# Reshaping a minibinder against a bacterial acetyltransferase

The binder covered two adjoining surfaces of its target, a bacterial ribosomal protein N-acetylase: an exposed helix, and a cleft lined by strands and loops. The 66-residue starting design placed its N-terminal loop in the cleft and laid its first helix along the target's helix.

Target sequence: MMNIPILETNRLILRGFCEQDLDAYAQMCADEEVMRYIGKGKVLSRAESWRSMAAIIGHWYFRGYGLWAVEERKSGEMIGRIGCWKPEGWIGLEVGWSLRRNFWGRGFATEAGKASMDFAFTKLQQSHVISLIRPDNAASRKVAEKLGEKLEGETKVLGNKAVVYGISREEWEKLGSEGF

Starting binder sequence: SDFFDEEMFLEFIVALYIDLKEEGDEKKAKKLKDDYKENPDEYEKVFSNSKYEDLYDEFLRLIKES

A model of the two together, with the target as the first chain:
Amino acid sequence: MMNIPILETNRLILRGFCEQDLDAYAQMCADEEVMRYIGKGKVLSRAESWRSMAAIIGHWYFRGYGLWAVEERKSGEMIGRIGCWKPEGWIGLEVGWSLRRNFWGRGFATEAGKASMDFAFTKLQQSHVISLIRPDNAASRKVAEKLGEKLEGETKVLGNKAVVYGISREEWEKLGSEGF
Amino acid sequence: SDFFDEEMFLEFIVALYIDLKEEGDEKKAKKLKDDYKENPDEYEKVFSNSKYEDLYDEFLRLIKES
Repeated sequence: MMNIPILETNRLILRGFCEQDLDAYAQMCADEEVMRYIGKGKVLSRAESWRSMAAIIGHWYFRGYGLWAVEERKSGEMIGRIGCWKPEGWIGLEVGWSLRRNFWGRGFATEAGKASMDFAFTKLQQSHVISLIRPDNAASRKVAEKLGEKLEGETKVLGNKAVVYGISREEWEKLGSEGF
Repeated sequence: SDFFDEEMFLEFIVALYIDLKEEGDEKKAKKLKDDYKENPDEYEKVFSNSKYEDLYDEFLRLIKES
């Protein structure tokens, strides 16, 4: 049985998804602004959201790592999904993020992203981490920059243009030694 | 990732089903089996010529036994 590790930050708990998260997760996936740049740019029904959540859990079983449910300590609410992701065909292990719209603009993606980056470099012993972002998704490109990632180039993912942001373990360790 | 697309989800759903069956969680496994039963052509399309054909064969074997 896979035990999903728990990560803790100042304001957040990153934990495995459970069935009780579906209401909050489906609310997020039904939000047009949240889903604008994700997948086909269309909101998901509750059934499709359930399938998405099941796939996240399955990625943990298949890869031994995955996306965490992000819980805000103050409210106890599940506010999004953030973590490590590498489907077949990915050019590298990525750290990705998606938050419920009410929790945007408060530094939560950067906070959980830093914890995910640290996990990828230390526990998963990655030498390099990326984030695959649609070119016009300015908000996500800004989060990548705040995580210390640099633009590394362009690629195609599932037939669509993507910009590749990335950072090496050496660069990450240097940022950490400087108080990052 | 912005590239969080439903089509890629099926490899992970198949893996989860196999693990749930091994653990005896029949209730959660049934939900995944029902997804397959409602969408069999989608599964066949994704796994046709896939690197995960052996995983899919195990999934189908367990579906038949349930």

All structures and effects described here are model predictions, untested by experiment. Each mutant was compared with the incumbent, the best design up to that point.

## 1. Glu11→Lys

Glu11→Lys, in the binder's first helix, was predicted to destabilize the complex severely. The glutamate had only grazed target Phe62 and Glu88, yet with lysine no reliable binding pose emerged. Such slight contacts did not explain the loss, and the starting design remained the incumbent.

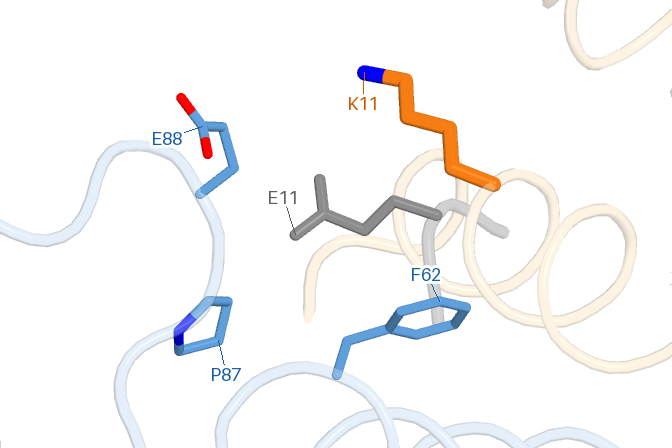
Glu11→Lys near target Phe62, Pro87 and Glu88, with the old side chain gray, the new one orange and target residues blue. The close-ups each come from a single predicted structure, whose polar contacts are dashed; the text goes by what most predictions agree on, which may be fewer bonds.

## 2. Glu42→Phe

A large destabilization was predicted for Glu42→Phe, in the third helix. Glutamate had formed a salt bridge with target Arg51, whereas phenylalanine hardly reached it. The neutral ring probably could not replace the attraction between opposite charges.

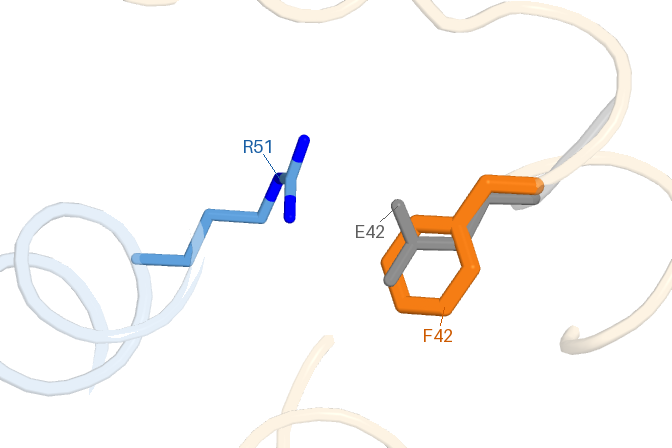
Glu42→Phe beside target Arg51, with the old binder overlaid on the new pose.

## 3. Asp35→Glu

In the second helix, Asp35→Glu was predicted to destabilize the complex greatly. Aspartate had also paired with target Arg51, and the mutant could not be placed with confidence. Since the charge was unchanged, the extra methylene may have spoiled the geometry of the pair.

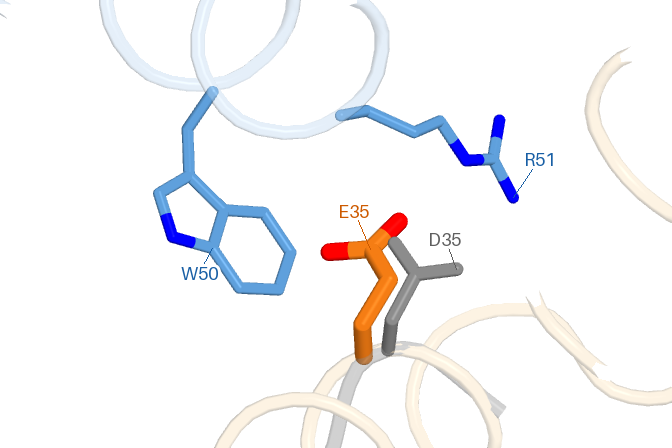
Asp35→Glu near target Trp50 and Arg51, with the mutant overlaid on the earlier pose.

## 4. Phe3→Met

The N-terminal loop swap Phe3→Met was predicted to destabilize the complex. Methionine kept the ring's contacts with target Trp90, Leu132, Arg134, Val157 and Ala162 but lost Ile133 and Asn160. A broad, rigid ring seemed to fill this largely hydrophobic pocket better than a slim chain.

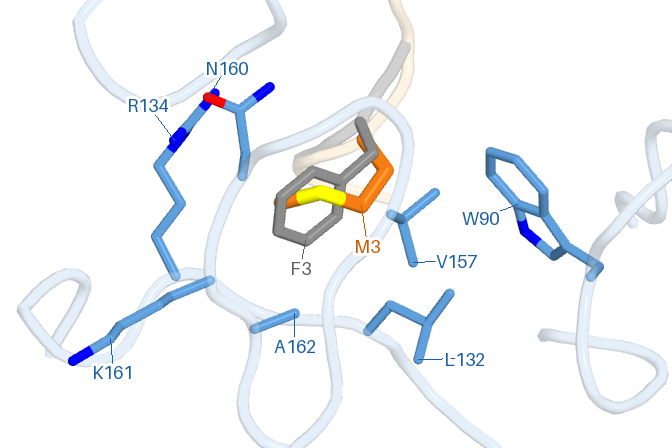
Phe3→Met among target Trp90, Leu132, Arg134, Val157, Asn160 and Ala162.

## 5. Phe4→Tyr

Phe4→Tyr, next along the loop, left predicted stability about the same and was not kept. Phenylalanine had rested against target Ile56, Leu67, Arg81 and Trp85, while tyrosine lay against Ile38 and Trp85. The site apparently accommodated the added hydroxyl by exchanging contacts, without net benefit.

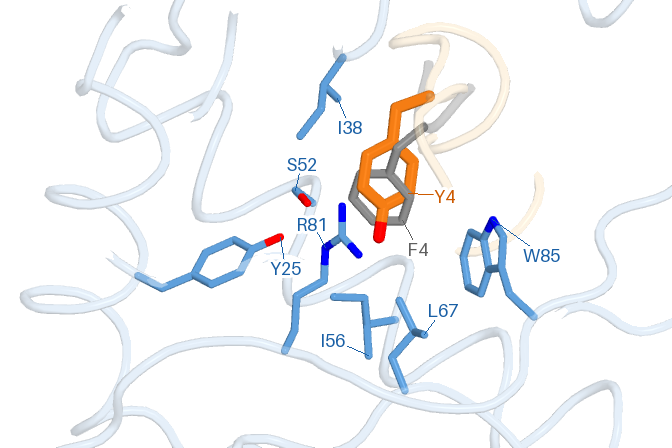
Phe4→Tyr among target Ile38, Ile56, Leu67, Arg81 and Trp85.

## 6. Ile13→Tyr

With Ile13→Tyr in the first helix, the complex was predicted to be far less stable. Isoleucine had fitted against Arg51, Ala54 and Ala55 of the target helix; tyrosine yielded no convincing pose. Alanines let helices approach closely, which may have left too little room for a long aromatic side chain.

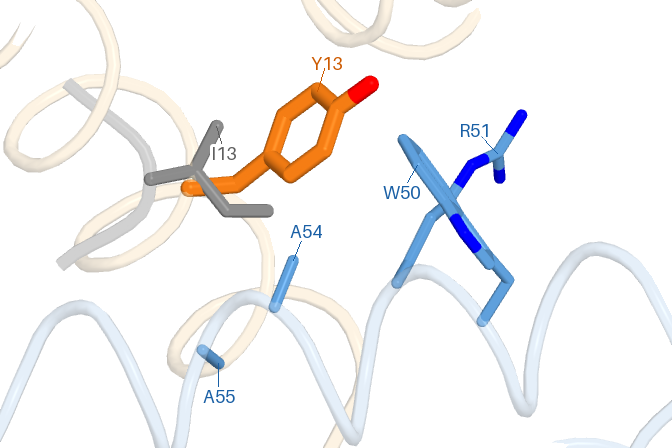
Ile13→Tyr beside target Trp50, Arg51, Ala54 and Ala55.

## 7. Tyr43→Gln

The third-helix swap Tyr43→Gln was predicted to destabilize the complex sharply. Tyrosine had merely brushed target Arg51, but the mutant's placement became uncertain. The interface contacts offered no explanation, though the ring may have supported the binder's own fold.

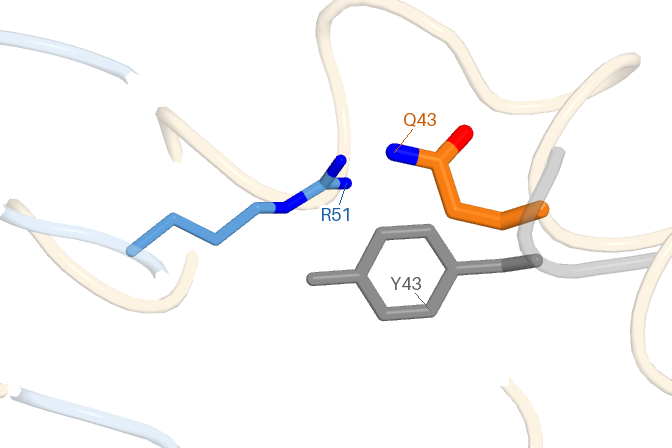
Tyr43→Gln near target Arg51, with the mutant overlaid on the earlier pose.

## 8. Glu23→Asp

Essentially no change was predicted for Glu23→Asp, late in the first helix. The shorter acid drew back from target Met1, while binder Phe9 exchanged target Ala55 for Trp90. The contact with Met1 seemed to matter little, and the incumbent stayed.

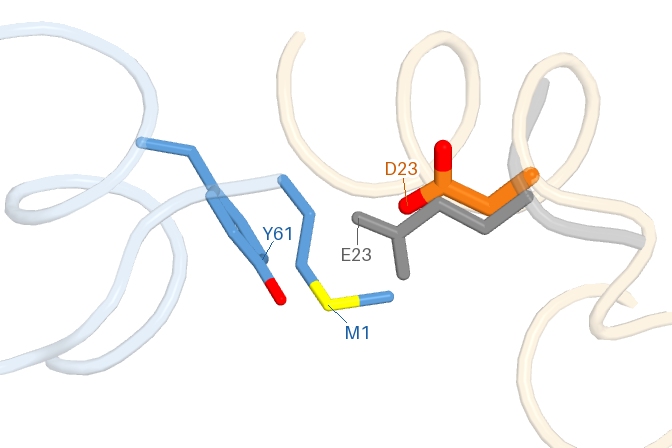
Glu23→Asp near target Met1 and Tyr61.

## 9. Phe4→Met

Phe4→Met was predicted to stabilize the complex greatly, and this mutant became the incumbent. Methionine retained target Leu67 and Trp85 while giving up Ile56 and Arg81. Along the binder's first helix, Met8 gained contact with target Trp85, Asp19 reached target Phe62, and Glu23 hydrogen-bonded to target Tyr61.

Other contacts disappeared, including a backbone hydrogen bond between binder Asp2 and target Leu132. A flexible side chain may have let the helix settle better than either aromatic ring had, suggesting that a swap's benefit can lie away from the swapped residue.

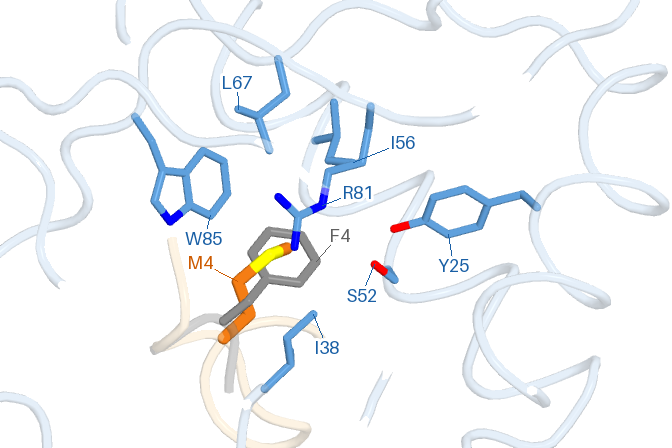
Phe4→Met among target Ile56, Leu67, Arg81 and Trp85.

## 10. Glu6→Asp

Added to the Met4 incumbent, Glu6→Asp was predicted to be strongly destabilizing. In that incumbent, this first-helix glutamate formed a salt bridge with target Arg51, despite the nearby negative charge of target Glu48. Aspartate made no lasting target contact, probably because it was too short to span the gap.

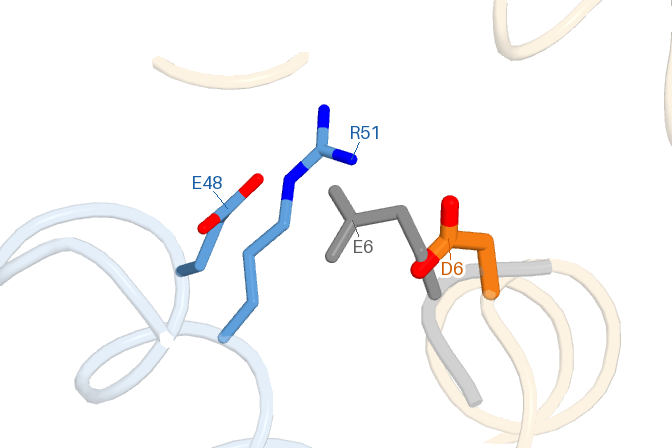
Glu6→Asp near target Glu48 and Arg51.

## 11. Asp2→Glu

Asp2→Glu, in the N-terminal loop, lowered the predicted stability of the complex. Both acids hydrogen-bonded to target Asn137 and to the backbone at Gly39 and Arg134. Glutamate added a bond to target Ser140 but no longer nestled against Tyr37 and Arg134. The extra bond apparently did not repay the poorer fit.

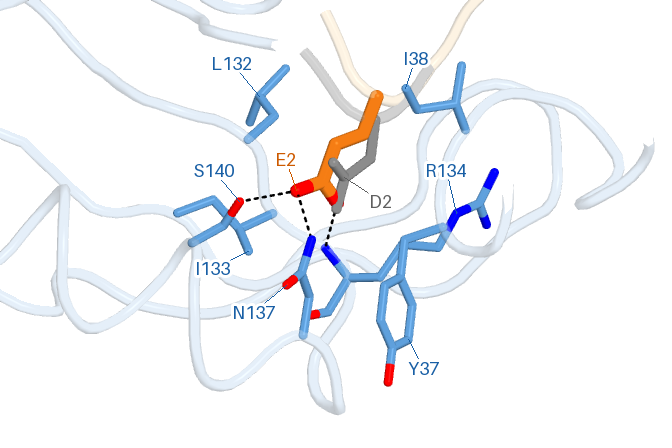
Asp2→Glu among target Tyr37, Ile133, Arg134, Asn137 and Ser140.

## 12. Tyr52→Leu

Tyr52→Leu, in the loop before the fourth helix, was predicted to destabilize the complex substantially. The incumbent's tyrosine only skimmed target Glu88, and leucine found no steady partner. Elsewhere, binder Asn39 lost its hydrogen bond to target Arg51 and binder Asp19 left target Phe62, so the damage may have been indirect.

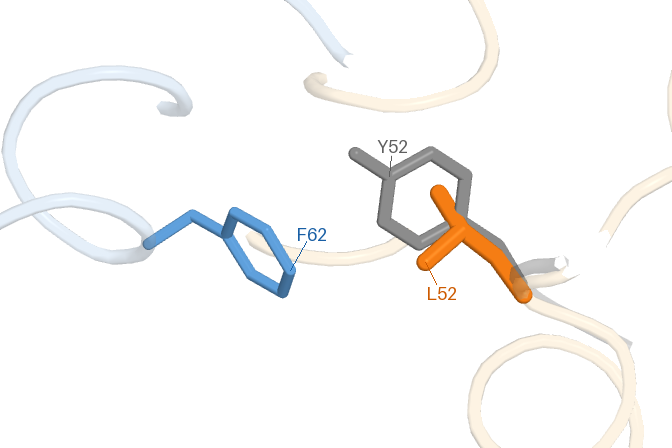
Tyr52→Leu near target Phe62, with the old binder overlaid on the new pose.

## 13. Asp2→Asn

Predicted stability fell steeply with Asp2→Asn. The aspartate's hydrogen bonds to target Gly39, Arg134 and Asn137 vanished, leaving only glancing contact with Ile38 and Gly39. Because the two side chains are similar in size, the site probably depended on the carboxylate, a charged and strong hydrogen-bond acceptor.

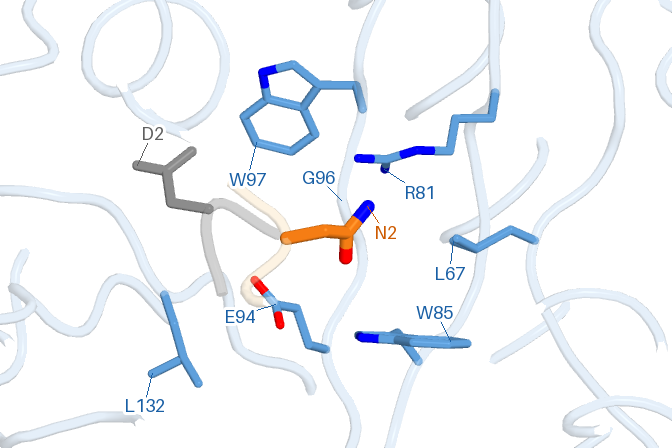
Asp2→Asn with target Arg81, Trp85, Glu94, Trp97 and Leu132.

## 14. Glu42→Ile

Glu42→Ile was predicted to destabilize the complex heavily. Isoleucine leaned on target Arg51 but could not reproduce the salt bridge, and binder Glu6 switched from that arginine to target Lys40. As with phenylalanine here, a hydrophobic group seemed a poor substitute for charge.

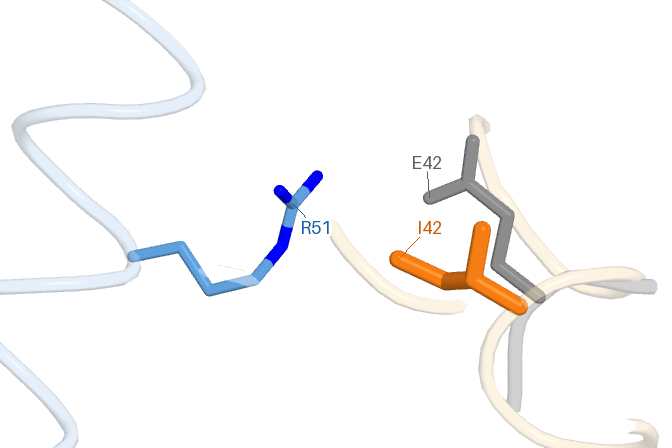
Glu42→Ile beside target Arg51, with the old binder overlaid on the new pose.

## 15. Asp35→Tyr

For Asp35→Tyr, the prediction was a much less stable complex. Aspartate had lain against target Trp50 and formed a salt bridge with Arg51. Tyrosine kept only packing against the arginine, which also lost its bridge to binder Glu6. Losing this charge pairing was the likely cost.

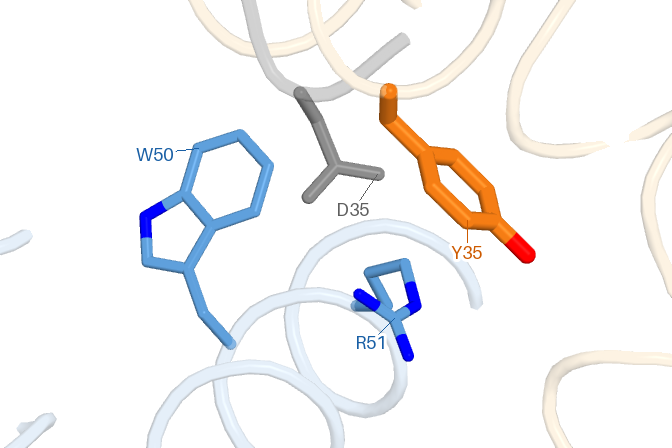
Asp35→Tyr beside target Trp50 and Arg51.

## 16. Asp35→Leu

Asp35→Leu was predicted to destabilize the complex severely. Leucine branches like aspartate but has no charge to offer target Arg51, and no trustworthy pose was found. Together with the glutamate and tyrosine mutants, this suggested a need for both short reach and negative charge.

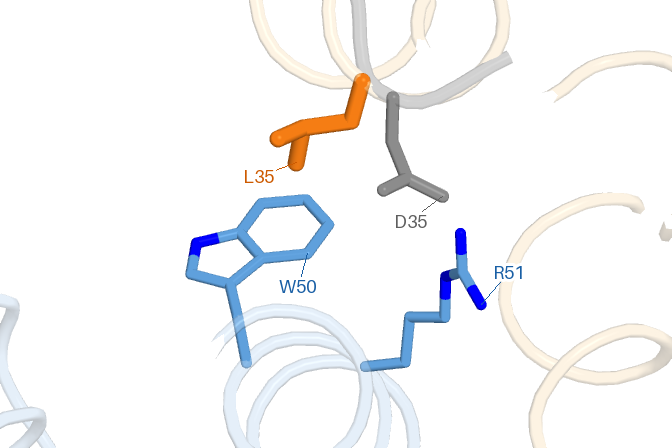
Asp35→Leu near target Trp50 and Arg51, with the mutant overlaid on the earlier pose.

## 17. Ser1→His

At the binder's N-terminus, Ser1→His brought a large predicted destabilization. Serine had touched and hydrogen-bonded to target Glu94. Histidine bonded to it through the binder backbone and added hydrogen bonds to target Trp97, Leu132 and Ser140.

Meanwhile, binder Glu6 lost its bridge to target Arg51, and binder Glu23 its bond to target Tyr61. Fitting the larger residue into the cleft may have pulled the first helix out of position.

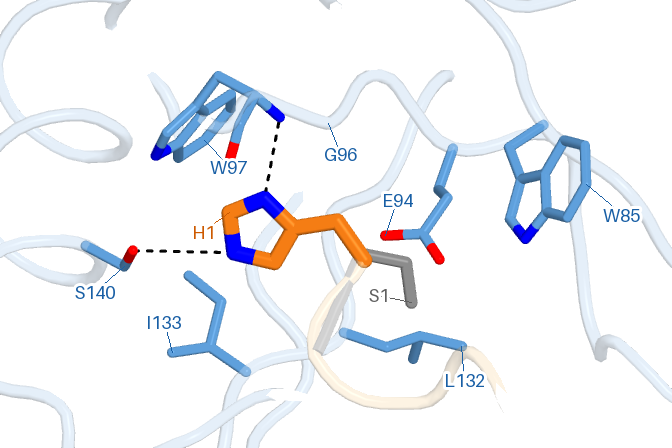
Ser1→His among target Glu94, Gly96, Trp97, Leu132 and Ser140.

## 18. Phe12→Ile

Phe12→Ile, in the first helix, was predicted to stabilize the complex and joined Met4 in the incumbent. Isoleucine kept target Ala55 and Gly58 but gave up the ring's contacts with His59 and Phe62. Binder Met4 now reached target Ile56, and binder Leu16 met target Gly58. The smaller side chain plausibly let the helices sit closer over this flat patch.

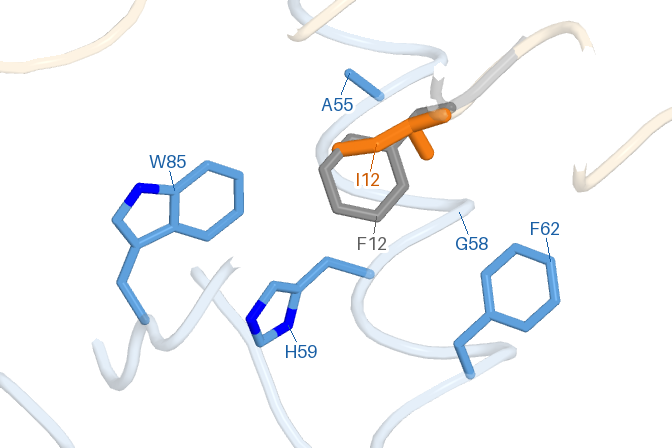
Phe12→Ile among target Ala55, Gly58, His59, Phe62 and Trp85.

## The resulting design

The best design carried Phe4→Met and Phe12→Ile. Its complex was predicted to be far more stable than the starting one, with a confidently modelled interface.

Final binder sequence: SDFMDEEMFLEIIVALYIDLKEEGDEKKAKKLKDDYKENPDEYEKVFSNSKYEDLYDEFLRLIKES

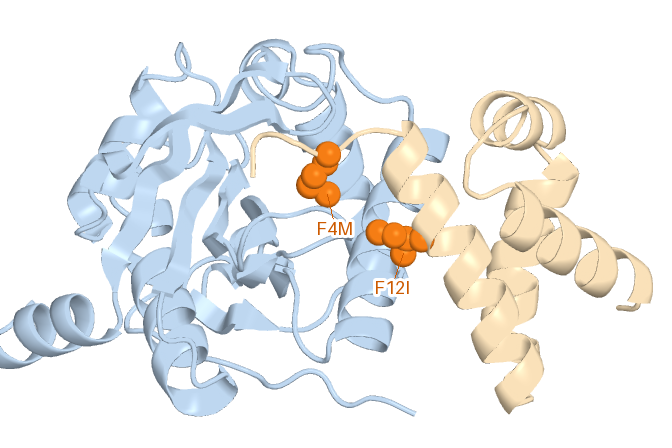
The final complex, with the target pale blue, the binder pale orange and the side chains from Phe4→Met and Phe12→Ile as orange spheres.

## What this target wants from a binder

In the cleft, the predictions favored a small serine at binder position 1, aspartate's short carboxylate at 2, an aromatic ring at 3 and flexible methionine at 4. Against the alanines and glycine of the target helix, they favored isoleucine over the aromatic residues compared at binder positions 12 and 13.

Around target Arg51, they favored acids of the appropriate reach: binder Glu6, Asp35 and Glu42. The swaps to avoid were those that removed the charge at 35 or 42, or changed the length at 6 or 35. The predictions also favored keeping binder Glu11, Tyr43 and Tyr52, where the replacements tried were costly despite little direct contact with the target.